# Mutations in a minibinder against a DUF2141 protein

A loop phenylalanine, followed by a glycine and two prolines, marks the site on the target, a DUF2141 domain-containing protein from Oxalobacteraceae.

Target sequence: MKSLPTMALLGALLVSGAASAATLQVKIDGVASNKGKLRVAVCDQSSFLKKCAIGAMAPARTGSVTVEVPDVPAGDWAVMAYHDENDNQKMDRNEMGIPSEGYGFSHNASAKFGPPQFKQATVTVGASAVTVPVTLKY

Starting minibinder: LLKYLSYKLMEIESPEEEDELVELVVEFFEKGKISREEFEYFAGFFIDDYGNKKAERLMRPYLQ

Co-folded model of the target and the binder:
Amino acid sequence: MKSLPTMALLGALLVSGAASAATLQVKIDGVASNKGKLRVAVCDQSSFLKKCAIGAMAPARTGSVTVEVPDVPAGDWAVMAYHDENDNQKMDRNEMGIPSEGYGFSHNASAKFGPPQFKQATVTVGASAVTVPVTLKY
Amino acid sequence: LLKYLSYKLMEIESPEEEDELVELVVEFFEKGKISREEFEYFAGFFIDDYGNKKAERLMRPYLQ
Repeated sequence: MKSLPTMALLGALLVSGAASAATLQVKIDGVASNKGKLRVAVCDQSSFLKKCAIGAMAPARTGSVTVEVPDVPAGDWAVMAYHDENDNQKMDRNEMGIPSEGYGFSHNASAKFGPPQFKQATVTVGASAVTVPVTLKY
Repeated sequence: LLKYLSYKLMEIESPEEEDELVELVVEFFEKGKISREEFEYFAGFFIDDYGNKKAERLMRPYLQ
């Protein structure tokens, strides 16, 4: 009685842990000055526009800057970038609560009434590096 | 009014603040201060993106 049906029982466990991660190359265009920092947030759907766990930053340079975000798990993400010109680690806002510094989203997503929805900014991350263009609007 | 309300989405710091914003959006819709199209815009975040249970209860009935 040597039934060794390998069970596939959780021998398939060896597949479930193979989730990949990739580096996002966030190419930020339209940077208006070399003041402060460029800050990037990489958000899953439920955290979009809120507090995101994945982020990166780089010194600002007029024109274009690429910010690398390493080890982003495979899945669907949205990217926001903003120009923190005074380096206070915040997106400054005017008296009406509207962002007053340069910012933008993946796919240059925009919406009629305010920030875009997640599905408009979605980038699918797999095993390969992904370039994510973002154009800042001031 | 609408721009203030929509950019508050980027200021949510807790589940309680998220629920409070849901309630405010519903109140403004019921008082006619935001349109149905604007209400549907907010439902896209609260229901579709965030899975907010209060929004399922309070907003979904208006969407059918």

The 64-residue binder meets this residue, target Phe113, with its first and third helices. Every structure and effect described here is a computed prediction rather than a measurement. Mutations are made in the binder's parent sequence, the best design so far, and are carried forward only where stated.

## 1. E11G, P15D, D48E

Per the model, E11G, P15D and D48E together probably leave recognition of the target intact. The binder loses its Glu11 salt bridge to target Arg93, while its longer Glu48 reaches target Gln117 and Lys119. Loss and gain may cancel. Binder position 15 makes no lasting contact either way.

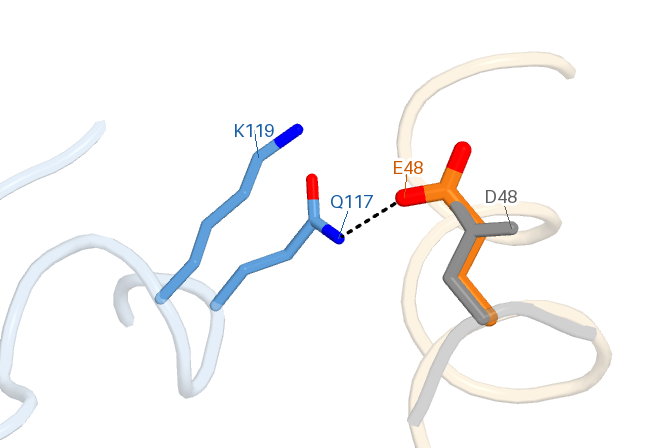
D48E is shown with the old side chain in gray, the new in orange, and target Gln117 and Lys119 in blue. These views use one predicted model apiece and draw its polar contacts as dashes; a bond that most other predictions lack is treated as absent in the text.

## 2. Y4K, E13Q, Y50R

In simulations of the complex, the Y4K/E13Q/Y50R variant is predicted to bind far less favorably than the parent sequence. It cannot be placed reliably. In the parent, binder Tyr4 rests on target Met96, and binder Tyr50 lies against target Ser46 and Lys50, so lost aromatic packing is a plausible cause.

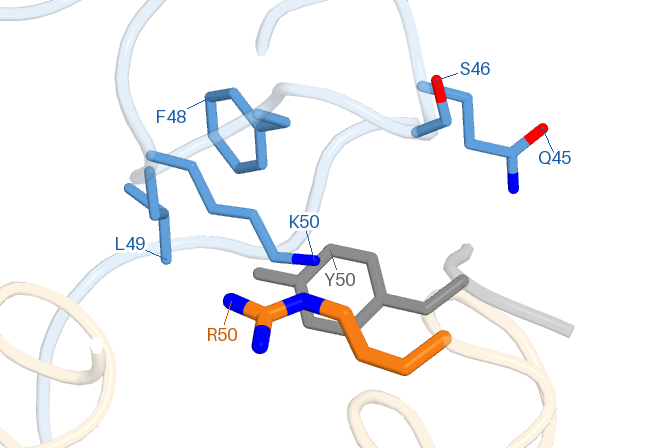
Y50R is shown beside target Ser46, Phe48 and Lys50.

## 3. L2Q, E11L, D49F

Adding L2Q, E11L and D49F is expected to make binding much weaker. No dependable binding mode emerges. Phenylalanine cannot reproduce the hydrogen bonds from binder Asp49 to target Gln45 and the Phe118 backbone, although the other mutations also alter residues touching target Phe113 and Arg93.

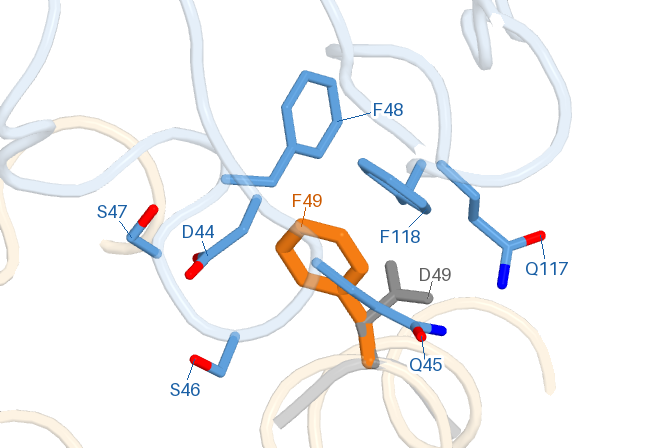
D49F is overlaid on the parent pose near target Gln45 and Phe118.

## 4. Y4R

Against the parent sequence, Y4R is predicted to give a better binder. In the first helix, arginine packs against target Met96 as tyrosine does, while binder Leu9 shifts from target Leu49 to Pro115. The positive charge may suit nearby target Glu95. This variant becomes the parent sequence.

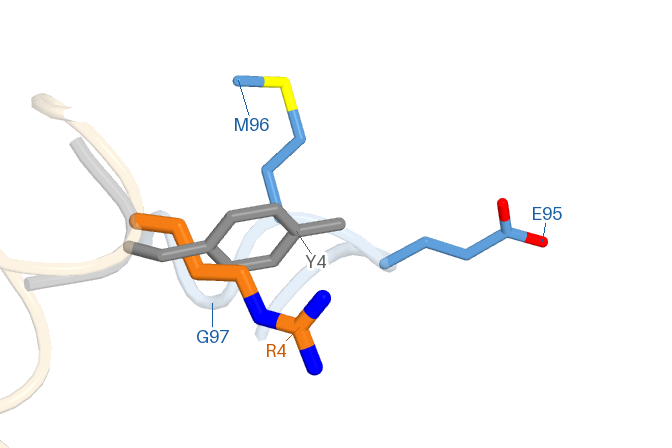
Y4R is shown with target Glu95, Met96 and Gly97.

## 5. Y50W

Applied to this binder, Y50W is predicted to be neutral for binding. In the third helix, tryptophan preserves the packing against target Ser46 and Lys50 and the hydrogen bond to the Phe48 backbone. Its larger ring also reaches target Leu49, without evident benefit.

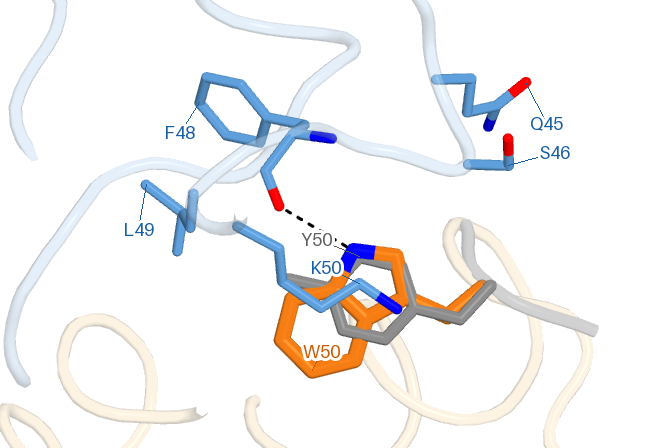
Y50W is shown with target Ser46, Phe48, Leu49 and Lys50.

## 6. E37K, E38M, Y50K

Per the model, E37K, E38M and Y50K together probably impair recognition severely. The binder's placement becomes uncertain. Its Glu37 normally pairs with target Lys112 and, like its Glu38, flanks target Phe113. Charge repulsion and loss of the binder's Tyr50 ring could both contribute.

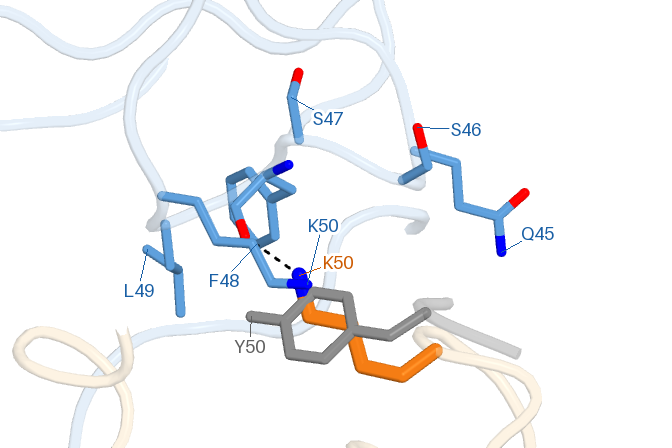
Y50K is shown near target Ser46, Phe48 and Lys50.

## 7. S6H, E18F, G44P

In simulations, the S6H/E18F/G44P variant is predicted to bind far less favorably than the parent sequence. No convincing complex forms. The mutations remove binder Ser6, which hydrogen-bonds to the target Phe113 backbone, and binder Glu18, which pairs with target Lys50. Proline may also distort the third helix.

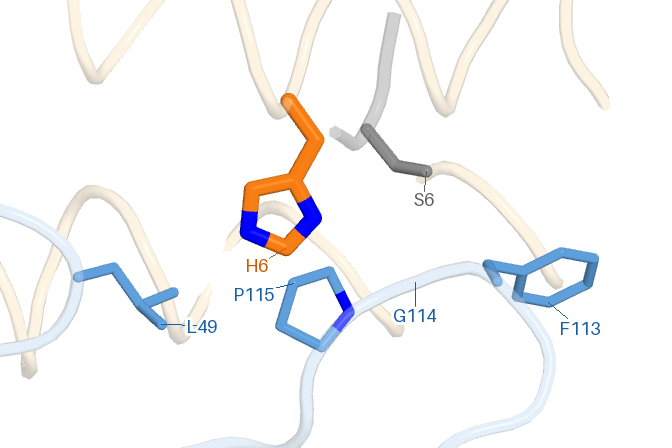
S6H is shown beside target Phe113, Gly114 and Pro115.

## 8. L1Q, G44A, Y50W

Adding L1Q, G44A and Y50W is expected to make binding tighter. Binder Ala44 packs against target Gln117, which glycine only grazes, and may steady the helix. Binder Trp50 again reaches target Leu49, and binder Gln1 brushes target Met96. Because Y50W alone is neutral, the gain probably requires at least one of the others. All three enter the parent sequence.

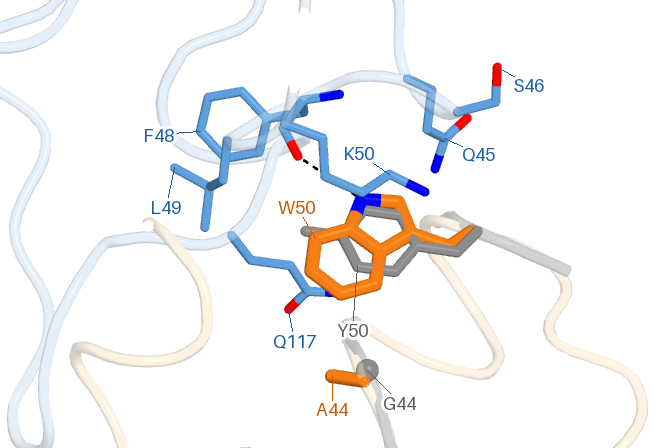
Y50W and G44A are shown with target Leu49, Lys50 and Gln117.

## 9. K53E

Against the parent sequence, K53E is predicted to leave binding essentially unchanged. Neither side chain at this fourth-helix position holds a contact with the target, which probably explains why the charge reversal is tolerated.

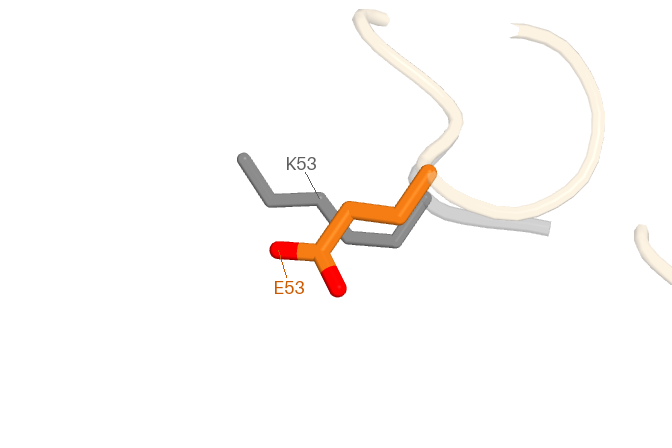
K53E is shown with no target residue close enough to draw.

## 10. E38K, F45D, D49I

Together, E38K, F45D and D49I are predicted to be highly detrimental to binding. The variant has no reliable pose. F45D puts a charge where a ring covers target Leu49 and Pro116, D49I removes a hydrogen-bonding carboxylate, and E38K reverses a charge beside target Phe113. Any of these could be costly.

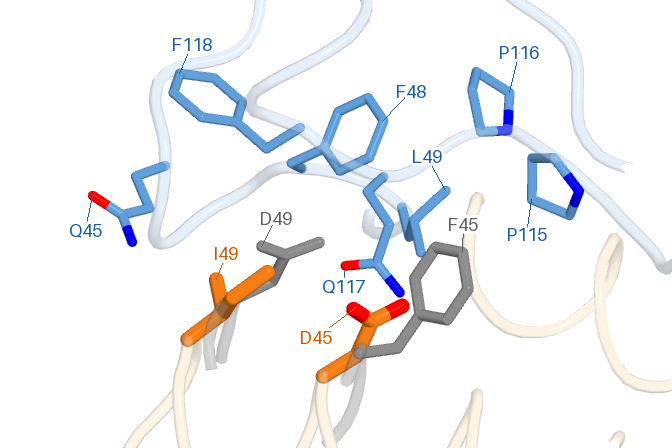
D49I and F45D are shown with target Gln45, Leu49, Pro116 and Phe118.

## 11. E18S, F45M, D48E

Per the model, E18S, F45M and D48E together probably impair recognition. Binder Ser18 loses the salt bridge to target Lys50, and binder Met45 retains target Leu49 and Gln117 but not Pro116. A new hydrogen bond from binder Glu48 to target Gln117 apparently does not compensate.

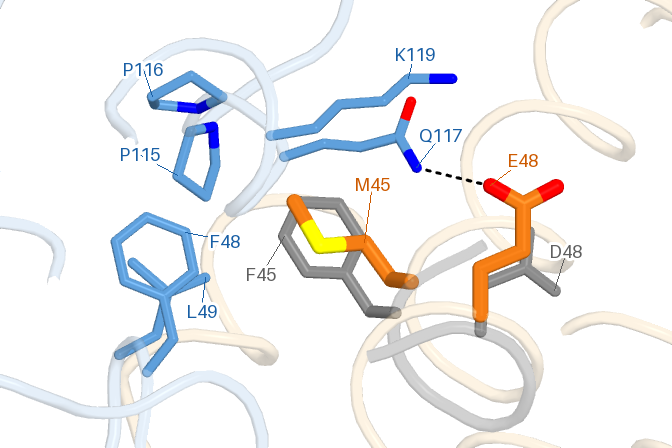
F45M and D48E are shown with target Leu49, Pro116 and Gln117.

## 12. I12L, E37R, D49A

In simulations, the I12L/E37R/D49A variant is predicted to bind far less favorably than the parent sequence. Its orientation on the target is unresolved. I12L is a conservative change beside target Lys50. Likelier causes are a positive charge facing target Lys112 and loss of the binder's Asp49 hydrogen bonds.

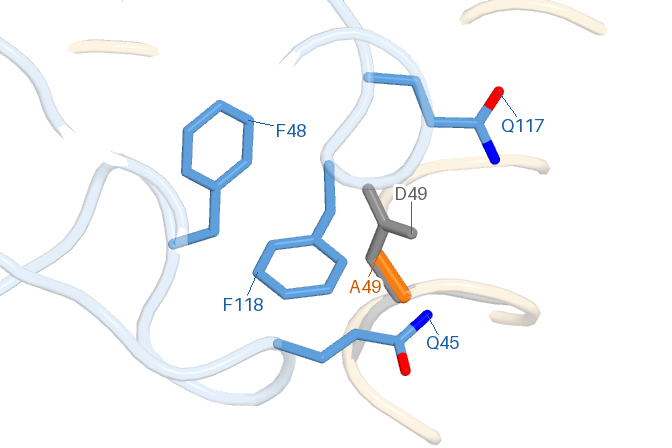
D49A is overlaid on the parent pose near target Gln45 and Phe118.

## 13. M10I, I12M, E38L

Adding M10I, I12M and E38L is expected to make binding weaker. Binder Ile10 keeps target Pro115 but loses Leu49 and Met91, suggesting that the branched side chain lacks methionine's reach. Binder Met12 and Leu38 preserve packing against target Lys50 and Phe113, respectively.

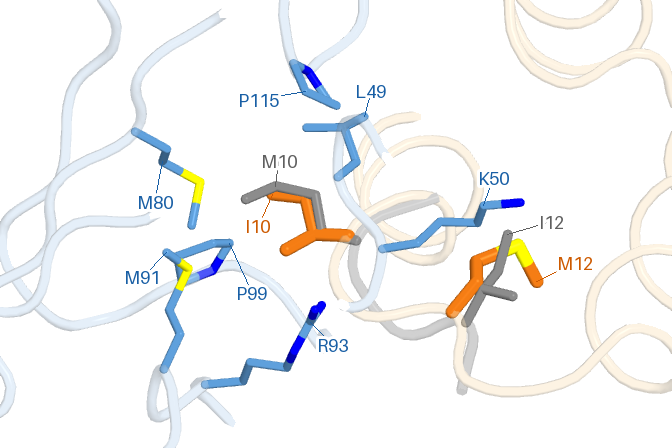
M10I and I12M are shown with target Leu49, Lys50, Met91 and Pro115.

## 14. S6K, D48N, D49N

Against the parent sequence, S6K, D48N and D49N are predicted to give a much poorer binder. Binder Lys6 lies against target Phe113 and Gly114 without serine's hydrogen bond, while binder Asn48 keeps its backbone bond to target Gln45. Binder Asn49 loses aspartate's hydrogen bonds despite its similar size, hinting that the carboxylate matters.

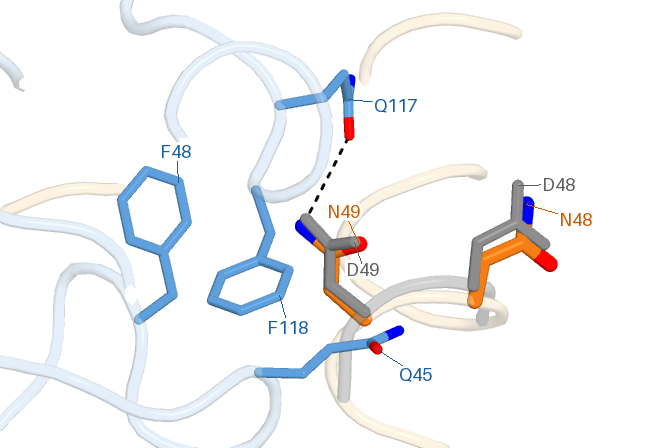
D49N and D48N are shown with target Gln45, Gln117 and Phe118.

## 15. L2F, A44N, D49A

Applied together, L2F, A44N and D49A are predicted to be strongly detrimental to binding. Binder Phe2 and Asn44 still meet target Phe113 and Gln117, but binder Ala49 loses the hydrogen bonds to target Gln45 and Phe118, a likely contributor. The salt bridge to target Lys112 also disappears.

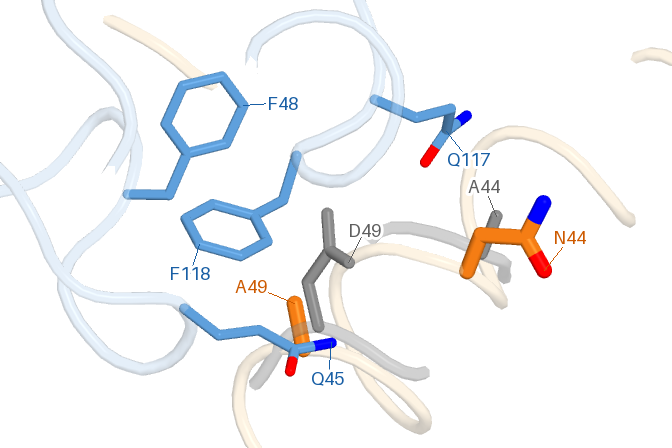
D49A and A44N are shown with target Gln45, Gln117 and Phe118.

## 16. L2R, F45Y, D48E

Per the model, L2R, F45Y and D48E together probably impair recognition greatly. Binder Arg2 leaves target Phe113, and binder Glu48 only skims target Gln45. Yet binder Tyr45 gains hydrogen bonds to the target backbone from Pro115 to Gln117, so the contacts do not fully explain the decline.

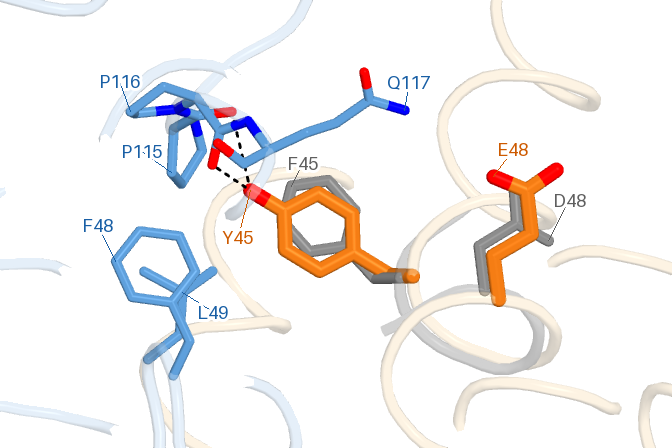
F45Y and D48E are shown with target Pro115, Pro116 and Gln117.

## 17. L2I, E11Q, K53E

In simulations, the L2I/E11Q/K53E variant is predicted to bind more favorably than the parent sequence. Binder Ile2 stays on target Phe113, and binder Gln11 rests against target Arg93 without a salt bridge. Elsewhere, binder Arg4 gains a hydrogen bond to the target Glu95 backbone, and binder Met10 reaches target Pro99. K53E is neutral alone, which points to the other mutations without separating them. All three are kept.

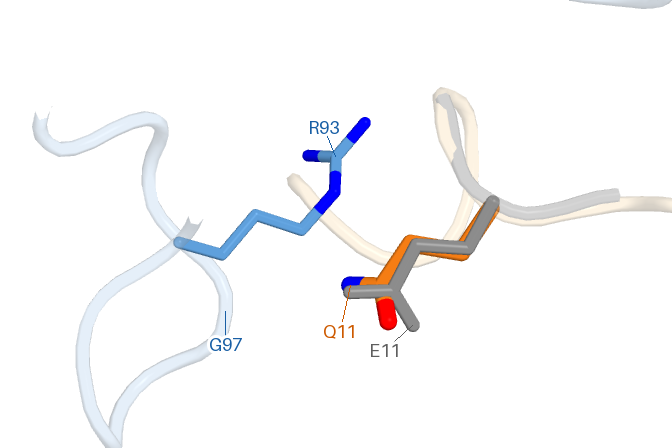
E11Q is shown with target Arg93 and Gly97.

## The final design and the site's preferences

The best design overall is variant 17, which carries L1Q, L2I, Y4R, E11Q, G44A, Y50W and K53E. It is predicted to bind far better than the start, with a confidently modelled interface.

Final sequence: QIKRLSYKLMQIESPEEEDELVELVVEFFEKGKISREEFEYFAAFFIDDWGNEKAERLMRPYLQ

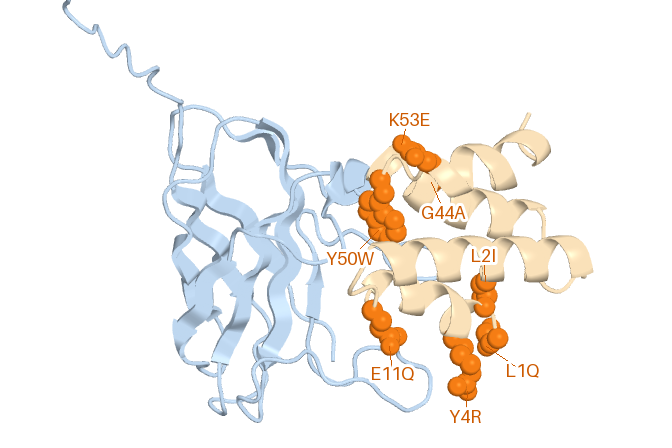
The final complex is shown with the target in pale blue, the binder in pale orange, and side chains that differ from the start as orange spheres.

On the binder's first helix, the predictions favor an aliphatic residue at position 2 and the small, hydrogen-bonding Ser6, both against target Phe113. They also favor arginine at position 4 and the long, flexible Met10. Binder Tyr7 and Tyr41 pack against the target's loops but are untested.

On the third helix, the predictions favor Ala44, Phe45, Asp49 and a hydrogen-bonding aromatic at position 50. Acidic residues at binder positions 18 and 37 complement target Lys50 and Lys112, whereas the salt bridge to target Arg93 appears dispensable.

The predictions most consistently disfavor replacing binder Asp49. They also argue against positive charge at binder positions 37 and 50, larger residues at position 6, and substitutes for Phe45. Each of these cautions is inferred from variants carrying several mutations.